# Recognizing a mixed surface on a universal stress protein

A surface that interleaves aromatic rings with amides and acids poses a double problem: a binder must cover the nonpolar faces while offering partners to the polar groups beside them. This universal stress protein from Planctomycetota presents such a surface, here approached by a 93-residue minibinder.

Target sequence: MLKLQSILCPTDFSEFSEHAIRYACELAEKFQAELHLLNVLQDYAAVAPGTGQLFMPFTDWLPELRKQSQEQLDKQPGLEWAAKVQVHRTTRVGAPIDEIVKYAKEHNIDLIVLGTHGRRGVKHMLLGSVAENIVRYAPCPVLTVRNH

Starting binder: SLNITVEVKAVVDLSKLQAVVFVRLTNAKGERMARQVVGAYDPETGEVVVELNVEFPNGQDLDVELTLTFDRETLELLRVEVEIEPADESHHQ

Computed backbone of the complex, before any changes:
């Protein structure tokens, strides 16, 4: 039996990540583990058209995006879990795969729970190459949760 | 309460066939909500479709769909089409 003290559930606030959070909450309650909710705001460098210079097109919105991320994290998980599971809520800025792996190492995460799309039609950031790379580089087991 | 202002910034990453989309919504009361969303970039059409839900402090709860069209050669954002609807509780129960 896997012994679990800490579970990481990255979220992009989609219905797929919300489904994964419910799964993670059930596991956290069953094993008396702490739940870590993490939202990663992608810090994206772009090349300016015409000049070729590297710039950060989203920097001026980052303070507002961090505030909104934290407010959304504060709404999760639902109130039914508040007395049952201890939840840590964190917003990070950077490359999603790197920040998730770094967080897991820093906090000695025992399990990462990821929500994924059941089909290829990709509208959310936790699908495809992000999930594949997290499985490849994670310092711990990864559970993928499909929403069917 | 049909007076929603939408501001969009987006960057295409061809190596991942994705766009990172930043959206800021302002309602008639001046309340602002910002989101970052990642969508799949279709290199044959130059389009990205993203969906998000925004709940304002006043209780206004909206589903938003953005269709972004990029120039396929320069990756310049050419057009943003926005559809906004009140959120439907049938998705939850």
């Amino acid at each position: 039996m896997l012994k679990l003290q800490s579970i990481l559930c990255p979220t992009d606030f989609s219905e797929f990540s919300e489904h994964a959070i419910r799964y993670a909450c059930e596991l956290a309650e069953k094993f008396q583990a702490e739940l870590h909710l993490l939202n990663v705001l992608q810090d994206y460098a772009a090349v300016a058209p015409g000049t070729g210079q590297l710039f950060m097109p989203f920097t001026d919105w980052l303070p507002e995006l961090r505030k909104q991320s934290q407010e959304q994290l504060d709404k999760q998980p639902g109130l039914e879990w508040a007395a049952k599971v201890q939840v840590h809520r964190t917003t990070r800025v950077g490359a999603p795969i790197d920040e998730i792996v770094k967080y897991a190492k820093e906090h000695n995460i025992d399990l990462i729970v990821l929500g994924t799309h059941g089909r290829r039609g990709v509208k959310h950031m936790l699908l495809g190459s992000v999930a594949e790379n997290i499985v490849r580089y994670a310092p711990c087991p990864v559970l993928t949760v499909r929403n069917h | 309460s049909l007076n929603i202002t939408v501001e969009v910034k987006a960057v295409v990453d061809l190596s991942k066939l994705q766009a990172v989309v930043f959206v800021r919504l302002t309602n008639a009361k001046g309340e602002r909500m910002a989101r970052q969303v990642v969508g799949a970039y279709d290199p044959e059409t130059g389009e990205v479709v993203v969906e998000l839900n925004v709940e304002f402090p006043n209780g206004q709860d909206l589903d938003v769909e953005l269709t972004l069209t990029f120039d396929r050669e320069t990756l310049e954002l050419l057009r943003v089409e926005v559809e906004i609807e009140p959120a439907d509780e049938s998705h939850h129960q």

The binder initially lays its β-strands against target F58, W61 and L65, with polar contacts at target Q42, D60, E64 and Q68. All structures are computer models, and all effects on binding are predicted from them rather than measured.

## Trial 1: V8I

Binder V8, in the first strand, grazes target W61. With V8I introduced, predicted affinity holds steady. Isoleucine makes the same marginal contact, so its extra carbon apparently finds little to cover. The starting design remains the current lead.

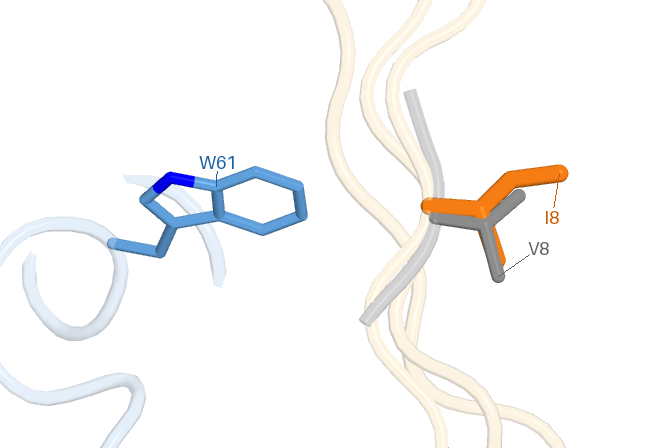
V8I beside target W61, with the old side chain gray, the new one orange and target residues blue. In every panel, a dashed line is a polar contact in that particular model; the discussion ignores those that don't recur across predictions.

## Trial 2: K16L

Binder K16 lies in a loop and has no persistent target contact. The K16L variant is predicted to bind better and becomes the current lead. Leucine brushes target L126, S129 and V130, a largely nonpolar patch that plausibly suits it better than a charged side chain. The binder also repositions, losing hydrogen bonds to target Q68 and Q72, so the cause may not be purely local.

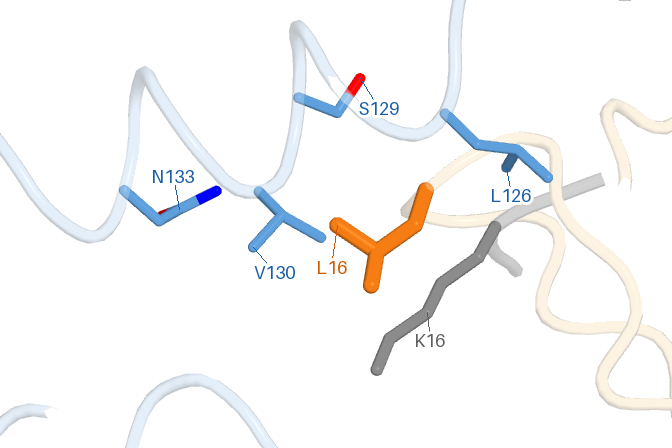
K16L with target L126, S129, V130 and N133.

## Trial 3: V23W

Binder V23, in the second strand, only skims target W61. With V23W, computed affinity falls, and the mutation is dropped. The large ring gains no real packing, although binder R35 recovers its hydrogen bond to target Q72. The contacts leave the decline unexplained.

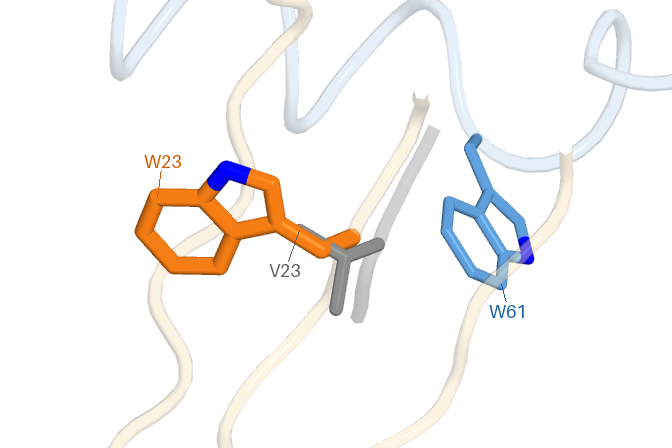
V23W near target W61.

## Trial 4: L17I

Binder L17, also in the second strand, rests against target M125. Carrying L17I, the binder is expected to attach with about equal firmness. Isoleucine loses the contact, suggesting that it contributes little. The current lead keeps leucine.

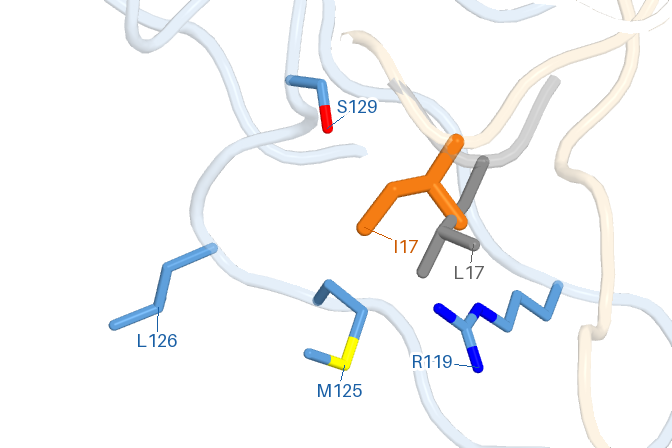
L17I with target R119, M125, L126 and S129.

## Trial 5: V20F+R35E

Binder V20 packs against target Q42, while R35, in the third strand, hydrogen-bonds to target Q68 and lies against Q72. The predicted outcome of V20F+R35E is a loss of affinity, and neither mutation is kept. No reliable binding arrangement emerges. Crowding by phenylalanine or loss of arginine's hydrogen-bond donors could be responsible, but the pair cannot separate these causes.

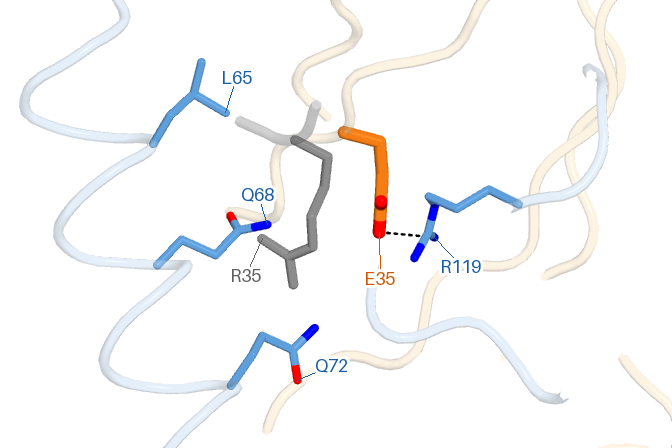
R35E with target L65, Q68, Q72 and R119.

## Trial 6: R32Q

Binder R32, in the third strand, forms a salt bridge with target E64. With R32Q introduced, modelled affinity drops, so arginine stays. Glutamine scarcely reaches E64, and the binder moves. A shorter, neutral side chain probably cannot replace the charge pairing.

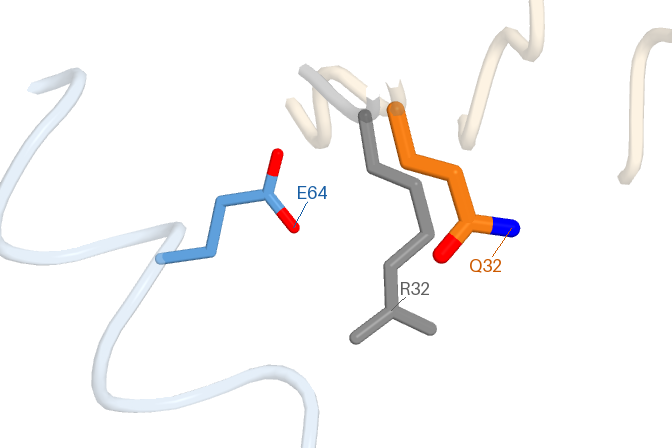
R32Q opposite target E64.

## Trial 7: Q36S

Binder Q36, on the same strand, packs against target L41 and Q42 and hydrogen-bonds to the backbone of V40 and Q42. The Q36S variant is predicted to bind more weakly and is set aside. Serine only grazes target L41, Q42 and L65, and binder V11 loses its packing on target Y44. The hydroxyl seems unable to reach the backbone groups that glutamine's amide satisfies.

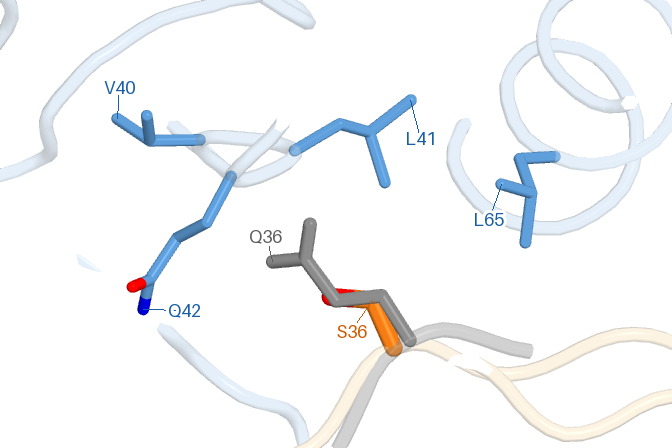
Q36S with target V40, L41, Q42 and L65.

## Trial 8: A34L

Binder A34, in the third strand, sits against target E64 and L65. With A34L, predicted affinity declines, and alanine is retained. Leucine additionally reaches target W61, but the binder shifts and its R24 loses a salt bridge to target E64. The added bulk may cost more in displaced pairing than it earns in packing.

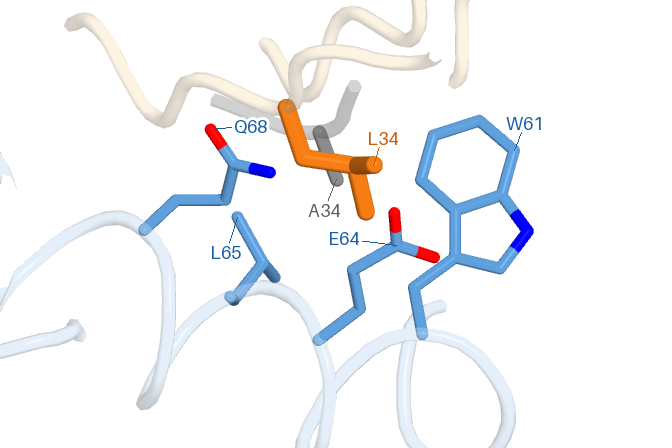
A34L among target W61, E64, L65 and Q68.

## Trial 9: A40G

Binder A40, farther along that strand, packs against target K123. Carrying A40G, the binder is expected to hold about as firmly. The contact disappears and the binder resettles, implying that this methyl group is dispensable. The current lead is unchanged.

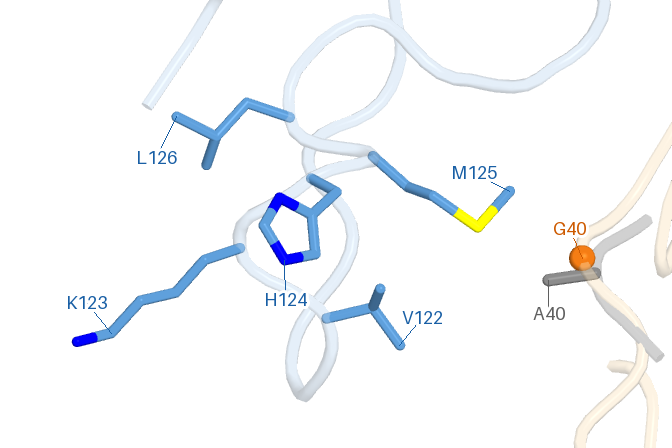
A40G alongside target V122 through L126.

## Trial 10: R35K

Binder R35 engages target Q68 by a hydrogen bond and Q72 by packing. For R35K, the prediction is a loss of affinity, and arginine remains. Lysine touches target L65, Q68 and Q72 only lightly, although binder L16 now packs against target V130. Since charge is conserved, arginine's reach and hydrogen-bonding geometry probably matter here.

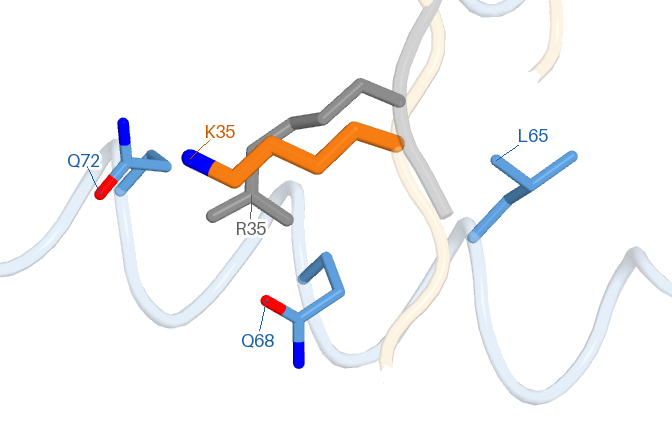
R35K with target L65, Q68 and Q72.

## Trial 11: F22N

Binder F22, in the second strand, packs against target F58, W61 and L65. With F22N introduced, computed affinity rises, and this variant becomes the current lead. Asparagine keeps contact with F58 and W61 but leaves L65 as the binder repositions. A smaller side chain may let the strands seat more comfortably, though the contacts alone do not establish why.

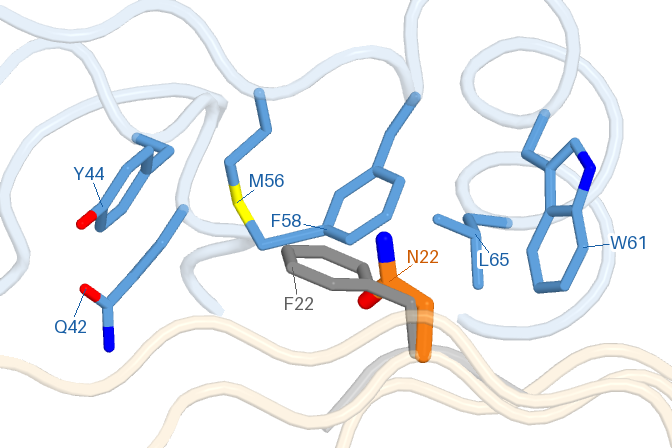
F22N with target Q42, Y44, M56, F58, W61 and L65.

## Trial 12: Q36E+E51D

Binder Q36 packs against target L41 and Q42 and hydrogen-bonds to the Q42 backbone; E51, in the fourth strand, now has no lasting contact. The Q36E+E51D variant is predicted to bind far worse and is discarded. It yields no trustworthy model of the complex. Glutamate cannot donate a hydrogen bond as glutamine can, making Q36E the likelier cause, but E51D is not ruled out.

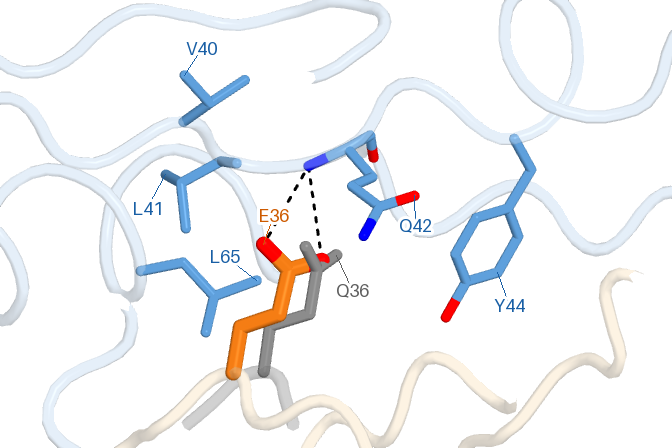
Q36E with target V40, L41, Q42, Y44 and L65.

## Trial 13: A34T

Binder A34 still lies against target E64 and L65. With A34T, predicted affinity stays about where it was, and the current lead stands. Threonine adds packing on target W61 and a hydrogen bond to E64, while the shifted binder gains contacts with target Y44, F58 and D60. These bring no evident net benefit, but threonine may be small enough to fit where leucine, in an earlier background, is not.

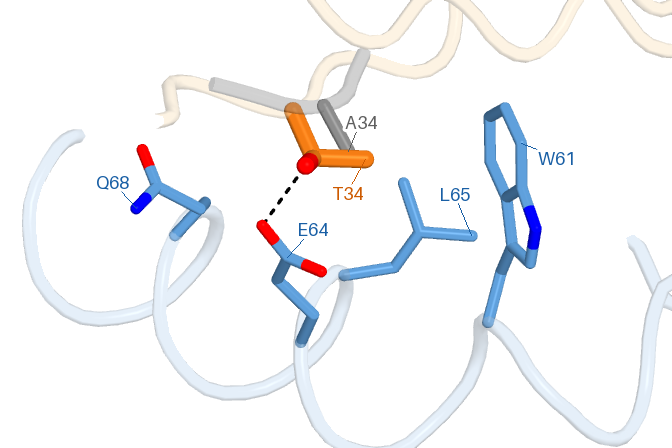
A34T among target W61, E64, L65 and Q68.

## Trial 14: D13N+V49N

Binder D13, in the first strand, brushes target A46, while V49, in the fourth, makes no consistent contact. Carrying D13N+V49N, the binder is expected to attach more firmly, and both mutations enter the current lead. N13 grazes target V47, and N49 grazes target R120. Binder K9 gains a salt bridge to target D60, and V11 gains packing on target V47 and F58. The benefit may come from better seating of the first strand, but neither mutation can be credited alone.

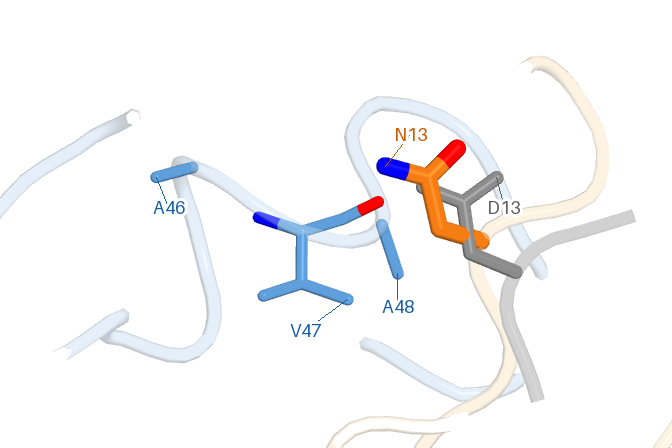
D13N near target A46, V47 and A48.

## Trial 15: V37Y

Binder V37, in the third strand, makes glancing contact with target R119. The predicted result of V37Y is lower affinity, so valine stays. Tyrosine finds no stable partner, and binder K9 and N22 lose hydrogen bonds to the backbone of target P57 and F58, respectively. The ring may disturb the fit indirectly.

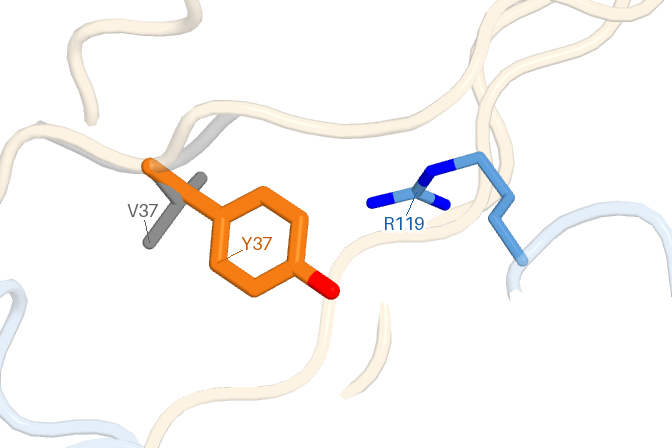
V37Y near target R119.

## Trial 16: K9Y

Binder K9, in the first strand, hydrogen-bonds to the target P57 backbone, packs against F58 and W61, and pairs with D60. With K9Y introduced, predicted affinity falls sharply, and lysine is retained. In the shifted complex, Y9 packs against target Y44 and P57 and forms a backbone hydrogen bond with Y44. Binder V11 and V20 lose target F58, and V12 loses its hydrogen bond to target Q53. Tyrosine apparently cannot reproduce lysine's combination of a flexible hydrocarbon stem and a charged tip.

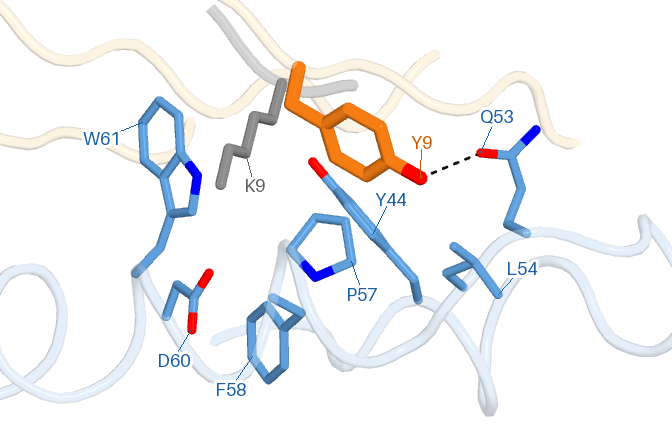
K9Y with target Y44, Q53, P57, F58, D60 and W61.

## What the target asks of a binder

The best design carries D13N+K16L+F22N+V49N. It is predicted to bind far better than the start, with a confidently modelled interface.

Final binder: SLNITVEVKAVVNLSLLQAVVNVRLTNAKGERMARQVVGAYDPETGEVNVELNVEFPNGQDLDVELTLTFDRETLELLRVEVEIEPADESHHQ

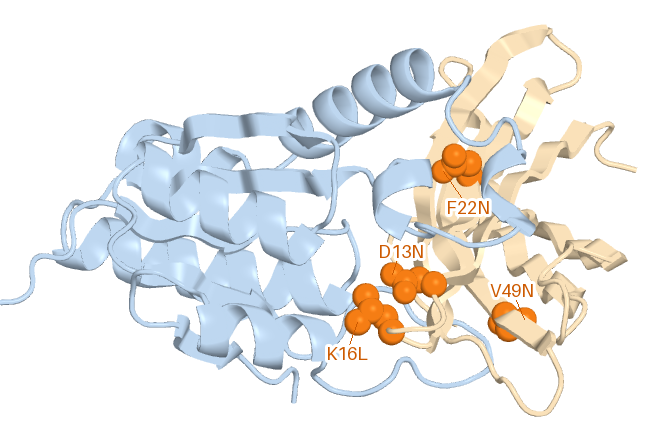
The final complex, with the target pale blue, the binder pale orange and side chains that differ from the start as orange spheres.

The predictions favor covering target F58 and W61 with slender or compact side chains. Binder K9 and N22 lie against both rings while hydrogen-bonding to the nearby target backbone, and V11 and V20 add packing around target V47 and F58.

Around this center, they favor precisely matched polar partners: lysine at binder position 9 for target D60, arginines at 24 and 32 for E64, arginine at 35 for Q68, and glutamine at 36 for the Q42 backbone. Position 34 suits a small residue, alanine or threonine. At the margins, leucine is preferred to lysine at 16, and asparagines at 13 and 49 are supported as a pair.

The models argue against aromatic bulk at binder positions 9, 23 and 37, leucine at 34, and shorter side chains at 32, 35 and 36. On this surface, added contact appears to be worth little if it displaces the existing hydrogen bonds and salt bridges.